The target is a bacterial ESAT-6-like protein.

Its sequence is: MADLLQVNYDEMQGIIKMLETEKGDIEQLFQQTRQMAESLHGSQWVGEAADRFFGEMNSFVFPRTQKMIYALDVAAGVAKQIVQIINQADEETKGFFTGIGG

Our starting minibinder is: MSPVEIFARLAERALEAGDVEDAAAFFLYAQALLLPEVLPSGDPEKYRAYVDWGPPSVADLTSPESVRRAIRELRELARRVQR

Modelled complex:
Amino acid sequence: MADLLQVNYDEMQGIIKMLETEKGDIEQLFQQTRQMAESLHGSQWVGEAADRFFGEMNSFVFPRTQKMIYALDVAAGVAKQIVQIINQADEETKGFFTGIGG
Amino acid sequence: MSPVEIFARLAERALEAGDVEDAAAFFLYAQALLLPEVLPSGDPEKYRAYVDWGPPSVADLTSPESVRRAIRELRELARRVQR
Repeated sequence: MADLLQVNYDEMQGIIKMLETEKGDIEQLFQQTRQMAESLHGSQWVGEAADRFFGEMNSFVFPRTQKMIYALDVAAGVAKQIVQIINQADEETKGFFTGIGG
Repeated sequence: MSPVEIFARLAERALEAGDVEDAAAFFLYAQALLLPEVLPSGDPEKYRAYVDWGPPSVADLTSPESVRRAIRELRELARRVQR
């Protein structure tokens, strides 16, 4: 019983770490890409194709990327809440057996 | 893994989830990450390769097949321009 709960706990902690790492990596790239787009548009790349591309970046691509970053943050938060529930159940079980057995 | 490949894989994950619009957005993001390598003011061979590819816009990326093709083509271009 305790070994199975510890395995599920370790799996959930791994998932949290992966989600937080992915969110952080994407947030950093997002800030860098917005800065790059601002520096290129109207200076290093001009014309109708450039205007269309940066318009699509601002109106379509960046909003969806922000939504994904938010979703990763929410998923990590939910995973942390699940771990807290597991920890509470484990502590309550330990307290129960300590009070009965010893 | 490169920033281009990160977003190419995110586009593929969106396709697996059935979200063609997110897949298109993440593909276009990956394409944007190549722009410093393919500027008109930079290496003319790399710029020509980008122009000759004819990068797709949102209007071209309306089906899973169109996005998968775009991702494959983008990866091919990235191998040529990112050294």

Every structure and outcome here is a computed prediction, and none has been tested by experiment.

## Mutant 1: E21S

We begin in the binder's second helix, where Glu21 forms a salt bridge with the target's Arg64. The predicted effect of E21S is unfavorable for binding. Serine only grazes the target's Phe60 and Arg64, and since it is short and uncharged, the missing salt bridge is the likely cost. The starting design remains the parent, our best design so far and the basis for the next mutant.

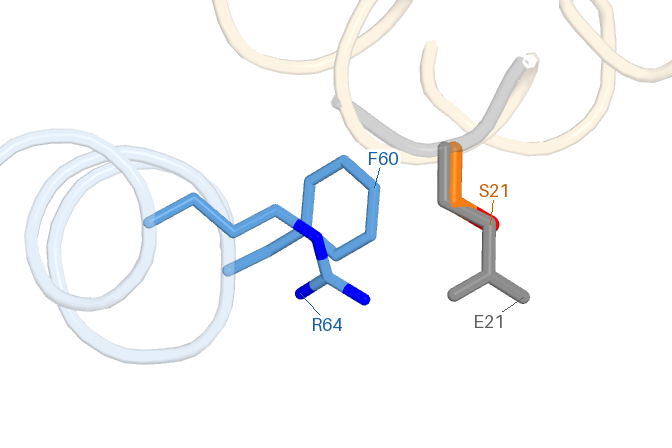
E21S beside the target's Phe60 and Arg64, with the old side chain in gray, the new one in orange and target residues in blue. Here and below, any dashes link polar atoms that lie close in one sampled model; the discussion ignores those that don't recur across predictions.

## Mutant 2: Y29V

Further along that helix, Y29V replaces a tyrosine whose ring lies against the target's Phe30, Thr33, Val61, Phe62 and Thr65. Its hydroxyl hydrogen-bonds to Thr33 and to the target backbone at Leu29 and Phe30. The predicted outcome is a large loss of affinity. The binder can no longer be placed reliably on the target, probably because valine is too small to fill this mostly hydrophobic pocket. We keep tyrosine.

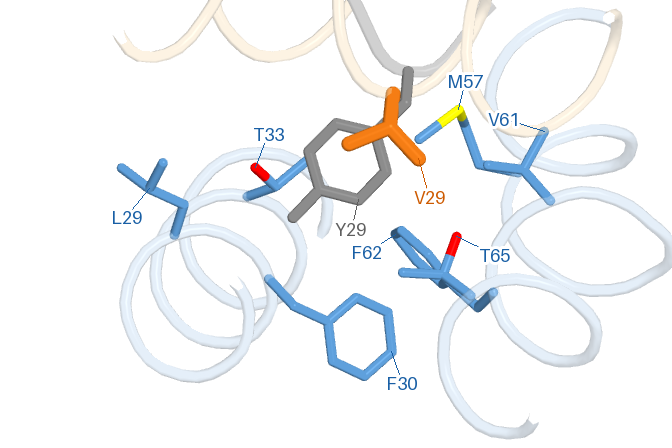
Y29V among target residues including Phe30, Thr33, Val61 and Phe62.

## Mutant 3: L35I

Leu35, also in the second helix, touches the target's Leu40, Trp45 and Phe53. L35I is expected to improve binding. Isoleucine keeps both aromatic neighbors and gives up Leu40. Its different branching may suit the two rings, though the contacts alone don't explain the gain. This mutant becomes the parent.

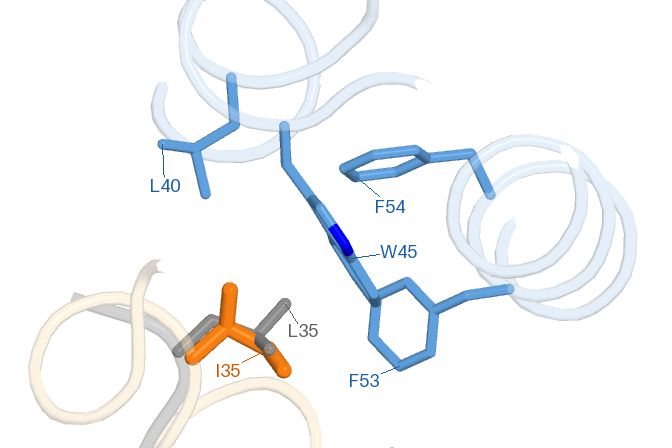
L35I with the target's Leu40, Trp45, Phe53 and Phe54.

## Mutant 4: F26L

Now take the binder's Phe26, which rests against the target's Met68, and make F26L. The modelled effect on binding is strongly unfavorable, and no dependable arrangement of the complex emerges. Leucine is still hydrophobic, so the position seems to need something more, perhaps the size and flat face of a ring. Phenylalanine stays.

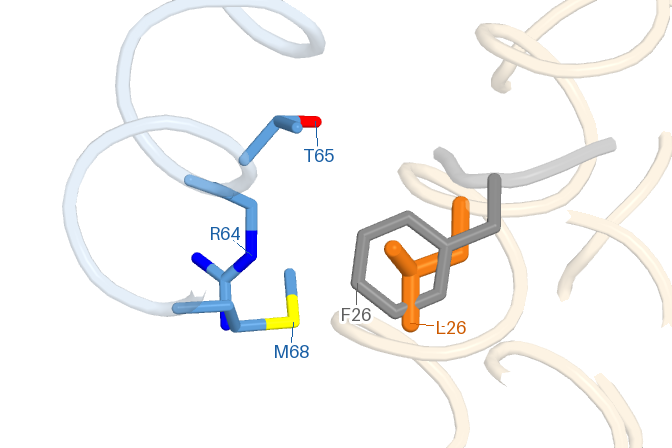
F26L next to the target's Arg64, Thr65 and Met68.

## Mutant 5: L10A, D22E, A25S and V58D

Here four mutations arrive together. L10A shortens a first-helix leucine that touches the target's Ile26 and Met68. D22E lengthens an aspartate paired with the target's Arg64, and A25S adds a hydroxyl against its Phe60 and Arg64. V58D changes a loop valine that meets the target's Glu56 and Phe60 and makes a backbone hydrogen bond to Glu56.

The prediction is a steep loss of affinity, with no trustworthy pose to inspect. Removing hydrophobic bulk and placing an acid near Glu56 could both hurt, but we can't single out a cause. None of the four is kept.

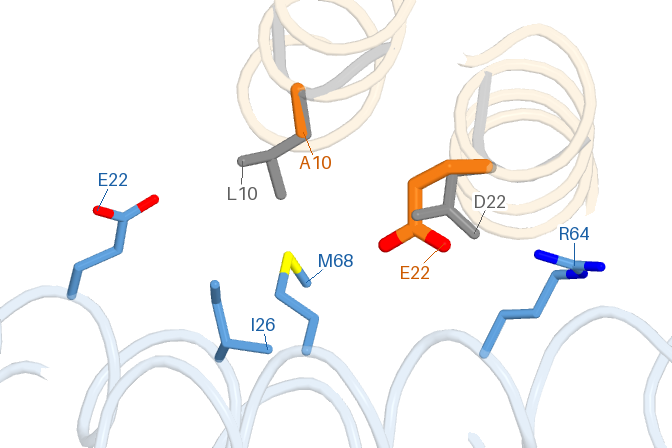
L10A and D22E laid onto the parent's pose, with the target's Glu22, Ile26, Arg64 and Met68.

## Mutant 6: I6F

In the first helix, Ile6 only brushes the target's Leu29. I6F is expected to weaken binding greatly. The new ring reaches the target's Asp25, Ile26 and Leu29, but the binder's neighboring Phe7 loses its contact with the target's Thr65. The added bulk may shift how the helix sits, so notice that more contact at one position need not help the whole. The parent is unchanged.

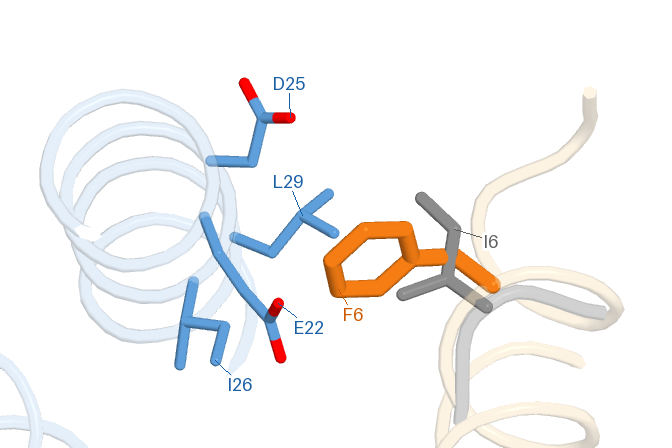
I6F with the target's Glu22, Asp25, Ile26 and Leu29.

## Mutant 7: L10V, R13Y, A25K and Y29K

In the first helix, L10V trims the side chain facing the target's Ile26 and Met68, and R13Y removes a salt bridge to its Glu22. In the second, A25K replaces the alanine against the target's Phe60 and Arg64, and Y29K replaces the ring in the pocket around its Phe30 and Phe62.

Together they are computed to be highly unfavorable for binding, and the binder's placement becomes uncertain. A lysine in a hydrophobic pocket and another beside Arg64 are plausible problems, though neither is tested alone. We discard the set.

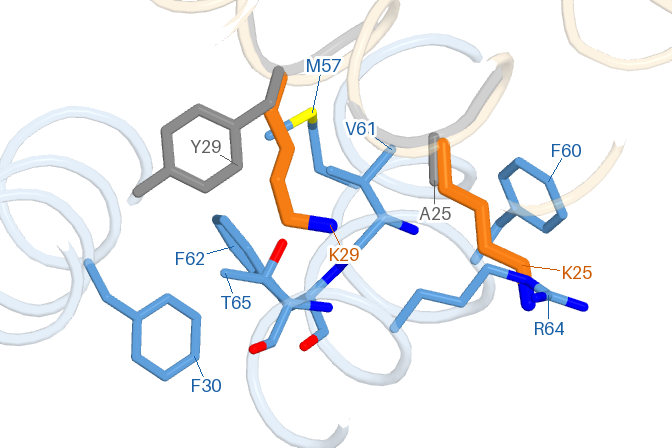
Y29K and A25K laid onto the parent's pose, near target residues including Phe30, Phe60, Phe62 and Arg64.

## Mutant 8: P36F

Pro36, late in the binder's second helix, touches just the target's Met36. For P36F, the predicted outcome is a gain of affinity. Phenylalanine keeps that contact and extends to the target's Thr33, Ala37, Leu40, Phe53 and Phe54. It appears to fill a largely hydrophobic hollow that proline leaves open. The parent now carries both L35I and P36F.

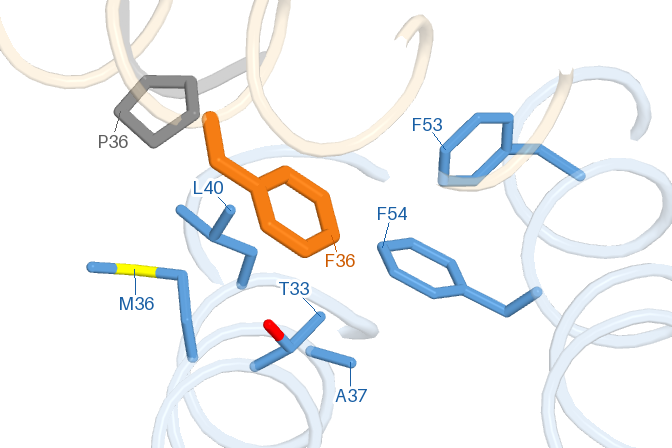
P36F among the target's Thr33, Met36, Ala37, Leu40, Phe53 and Phe54.

## Mutant 9: Y29F

Back at the binder's Tyr29, Y29F removes only the hydroxyl that bonds to the target's Thr33 and nearby backbone. This is expected to leave binding about as it is. The hydrogen bonds disappear, while the ring keeps all its neighbors. Set beside the valine result, this suggests that the ring does most of the work. The parent retains tyrosine.

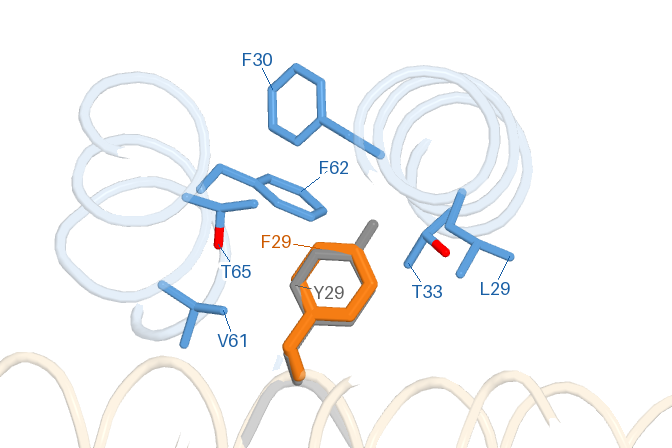
Y29F with the target's Leu29, Phe30, Thr33, Val61, Phe62 and Thr65.

## Mutant 10: F26P

F26P puts proline in place of the ring that contacts the target's Met68. The predicted effect is severely unfavorable for binding, and the complex has no convincing pose. Proline lacks both the aromatic surface and the backbone NH needed within a helix, so it may distort the second helix as well. We leave it behind.

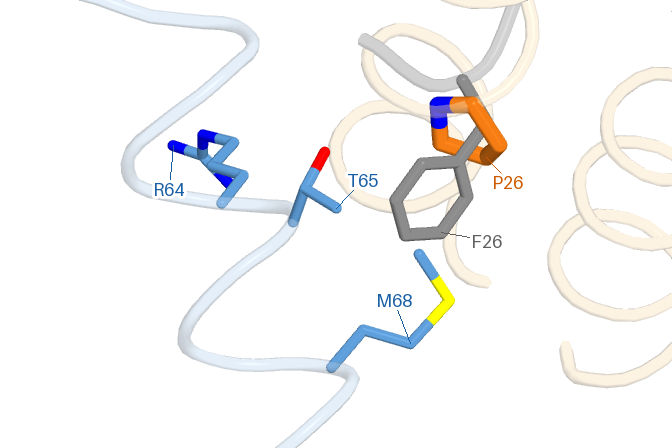
F26P beside the target's Arg64, Thr65 and Met68.

## Mutant 11: F26Y

At the same position, F26Y adds a hydroxyl to the ring facing the target's Met68. The prediction is essentially no change in affinity. Tyrosine still lies against Met68, which, after leucine and proline, supports a preference for an aromatic side chain. With nothing gained, Phe26 stays.

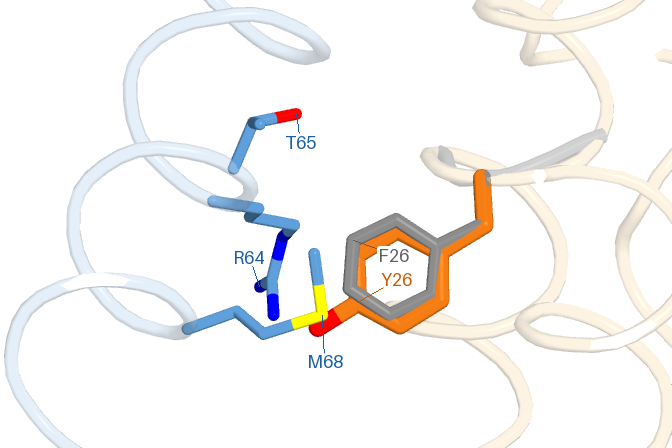
F26Y beside the target's Arg64, Thr65 and Met68.

## Mutant 12: L39M

Near the end of the second helix, the parent's Leu39 touches the target's Trp45. L39M is expected to make little difference to binding. Methionine meets the same tryptophan, and one medium-sized hydrophobic side chain apparently serves as well as the other. We stay with leucine.

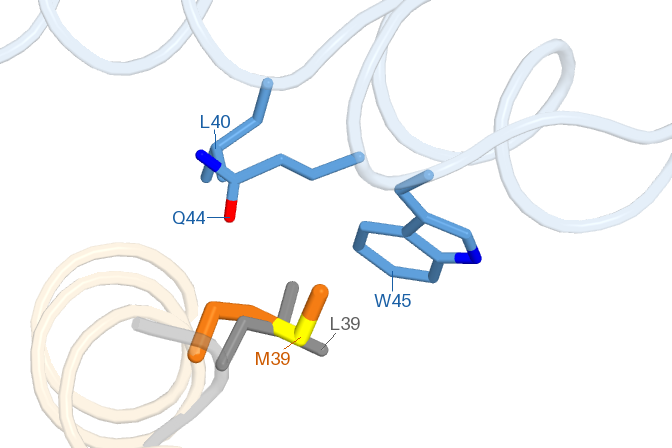
L39M with the target's Leu40, Gln44 and Trp45.

## Mutant 13: I6M, D22Q, A32D and I35V

I6M alters a residue that skims the target's Ile26 and Leu29, and D22Q neutralizes a salt-bridge partner of its Arg64. A32D replaces an alanine against the target's Phe53 and Met57, while I35V shortens the side chain on its Trp45 and Phe53.

The combined effect is modelled as very unfavorable for binding, and we get no reliable view of the new contacts. Burying an aspartate against hydrophobic residues is a reasonable suspect, but the other mutations may contribute. None carries forward.

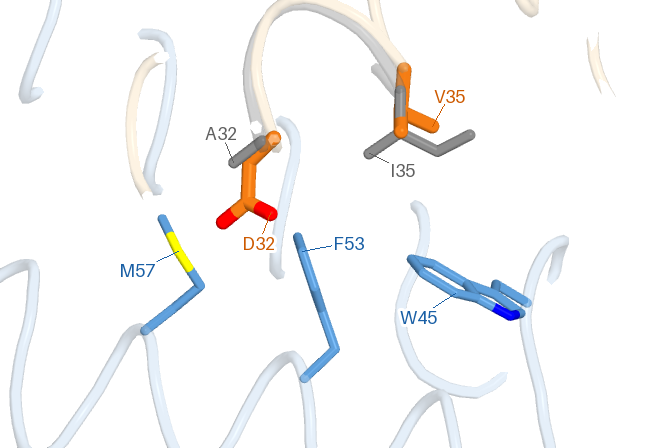
A32D and I35V laid onto the parent's pose, with the target's Trp45, Phe53 and Met57.

## Mutant 14: L28Y

Leu28, midway along the second helix, leans on the target's Phe60 and Val61. With L28Y, predicted affinity is about unchanged. Tyrosine keeps Val61, trades Phe60 for the target's Phe53, Glu56 and Met57, and hydrogen-bonds to Glu56. The binder's Leu39 also picks up the target's Leu40. These additions may simply offset the loss of Phe60, and the parent keeps Leu28.

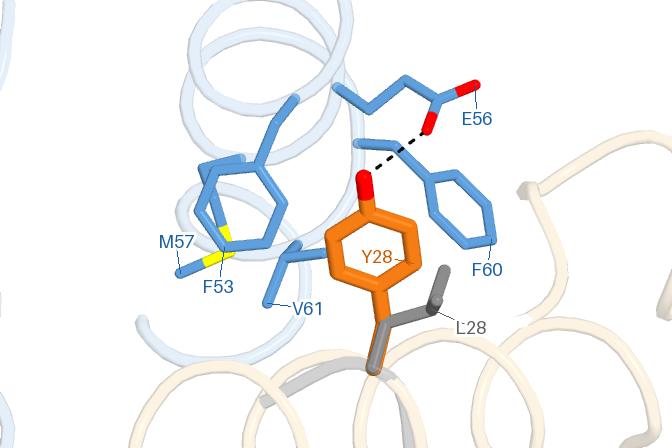
L28Y with the target's Phe53, Glu56, Met57, Phe60 and Val61.

## Mutant 15: A32I

One helical turn along, Ala32 sits against the target's Phe53 and Met57. A32I is expected to weaken binding sharply. Isoleucine keeps both contacts and adds the target's Val61, but the binder's Phe36 loses touch with the target's Phe54. The likely reading is that space is tight here, and a branched side chain disturbs the fit. Alanine stays.

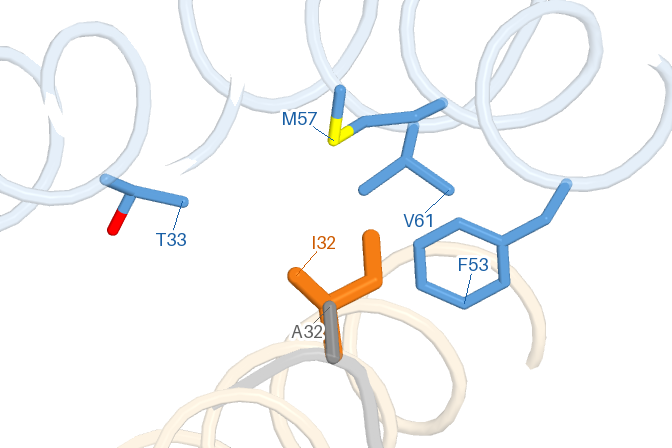
A32I with the target's Thr33, Phe53, Met57 and Val61.

## Mutant 16: A8L, Y29F, I35L and P40G

A8L enlarges a first-helix residue with no consistent target contact. Y29F again removes the hydroxyl bonded to the target's Thr33 and backbone, and I35L restores leucine against its Trp45 and Phe53. P40G replaces a second-helix proline that just grazes the target's Gln44.

The predicted effect is favorable for binding. The binder's Phe29 and Leu35 keep their predecessors' packing partners, while Leu8 and Gly40 make no lasting contact. Its Phe36 loses the target's Phe54, and its Leu39 loses Trp45, so the contacts don't account for the improvement. A change within the binder's own fold is possible, but no single mutation can take credit. All four enter the new parent.

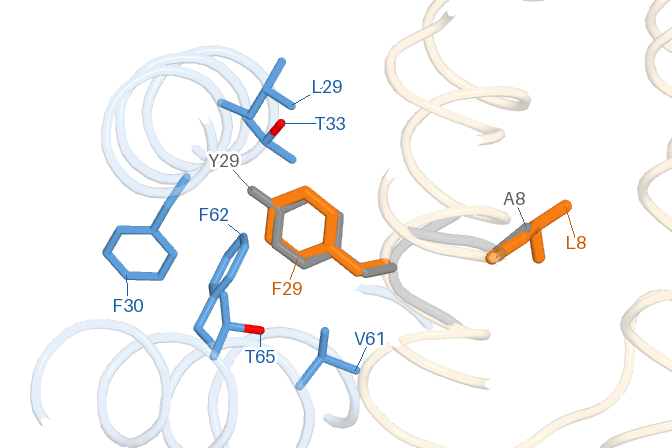
Y29F and A8L, shown with target residues including Phe30, Thr33, Val61 and Phe62.

## Mutant 17: F26Y

On this parent, F26Y again adds a hydroxyl to the ring touching the target's Met68. The computed outcome is no appreciable change in affinity. The Met68 contact persists, so either ring seems to fit in this background too. We keep phenylalanine.

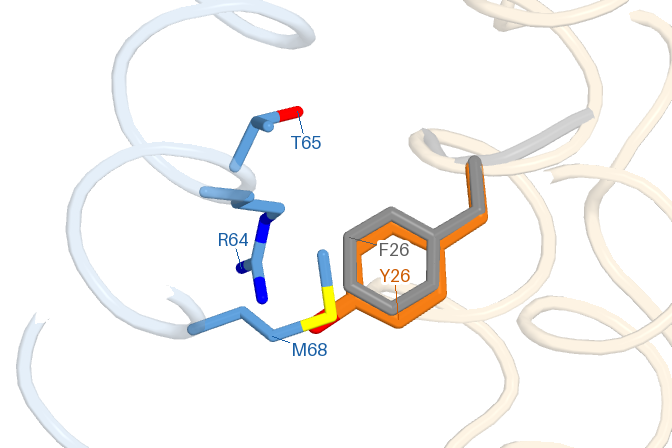
F26Y with the target's Arg64, Thr65 and Met68.

## Mutant 18: F29Y

F29Y returns the hydroxyl to the ring lodged among the target's Phe30, Thr33, Val61, Phe62 and Thr65. It is expected to leave binding much the same. The hydrogen bonds to Thr33 and the target backbone come back, while the binder's Phe36 loses its contact with Thr33. Those bonds seem to bring little net benefit, perhaps because the hydroxyl must give up water to form them. Phe29 remains.

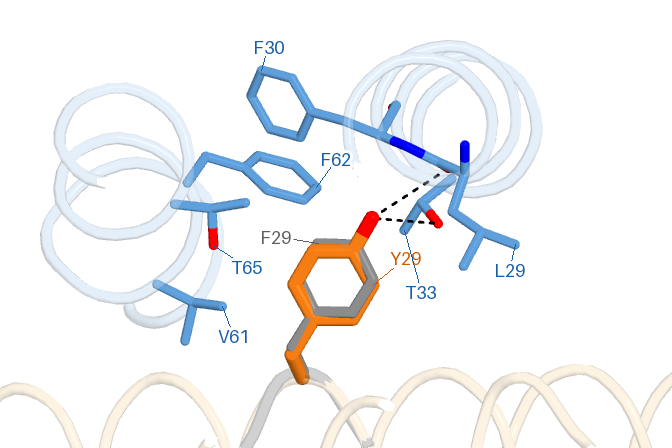
F29Y with the target's Leu29, Phe30, Thr33, Val61, Phe62 and Thr65.

## Mutant 19: L39M

The binder's Leu39 now rests on the target's Leu40. The predicted effect of L39M is neutral for binding. Methionine makes the same contact, again suggesting some tolerance of side-chain shape here. The parent stands.

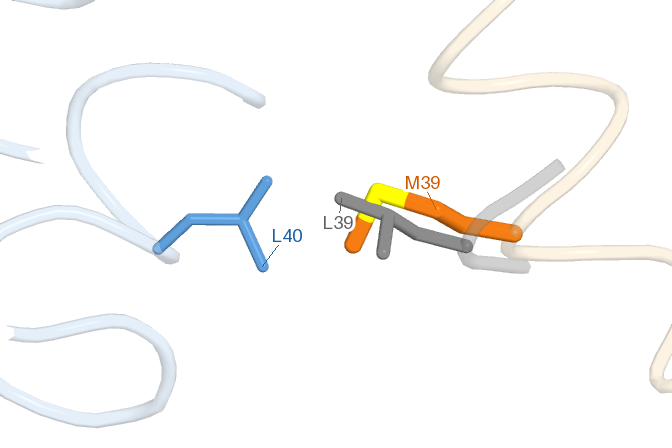
L39M beside the target's Leu40.

## What this target wants

The best design overall is mutant 16, which is predicted to bind far better than the start. It carries A8L, Y29F, P36F and P40G, with position 35 back at its original leucine.

Its sequence is: MSPVEIFLRLAERALEAGDVEDAAAFFLFAQALLLFEVLGSGDPEKYRAYVDWGPPSVADLTSPESVRRAIRELRELARRVQR

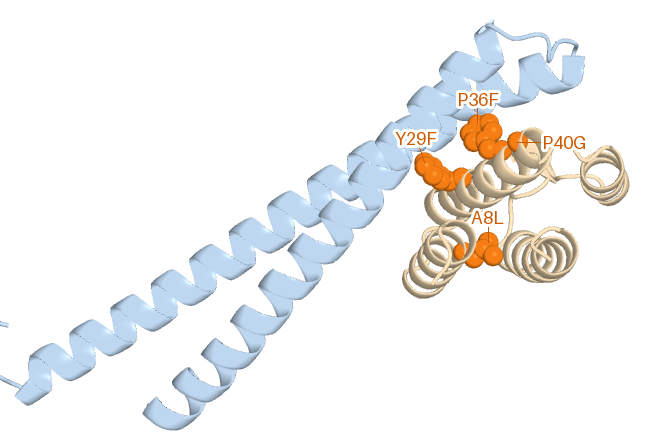
The final complex, with the target in pale blue, the binder in pale orange and side chains that differ from the start as orange spheres.

So what do the predictions favor? Above all, they favor a hydrophobic face on the binder's second helix, with aromatic rings at three positions. Position 29 fills the pocket around the target's Phe30 and Phe62, and position 26 covers its Met68; both accept phenylalanine or tyrosine. Phenylalanine at 36 spans the target's Met36, Leu40 and Phe53, and is the only retained mutation predicted to help on its own.

Around those rings, the binder does well with a small alanine at 32, leucine or tyrosine at 28, leucine or isoleucine at 35, and leucine or methionine at 39. Its Phe7, Leu10, Ala24, Ala25 and Val58 extend the nonpolar surface, though none is tested alone. Its Glu21 and Asp22 pair with the target's Arg64, and its Arg13 with the target's Glu22, with the clearest support for keeping the acid at 21.

Finally, the predictions argue against losing the ring at 26 or 29, and against crowding position 6 with phenylalanine or position 32 with isoleucine. Less directly, since the evidence comes from combined mutations, they favor keeping charged side chains off the hydrophobic face.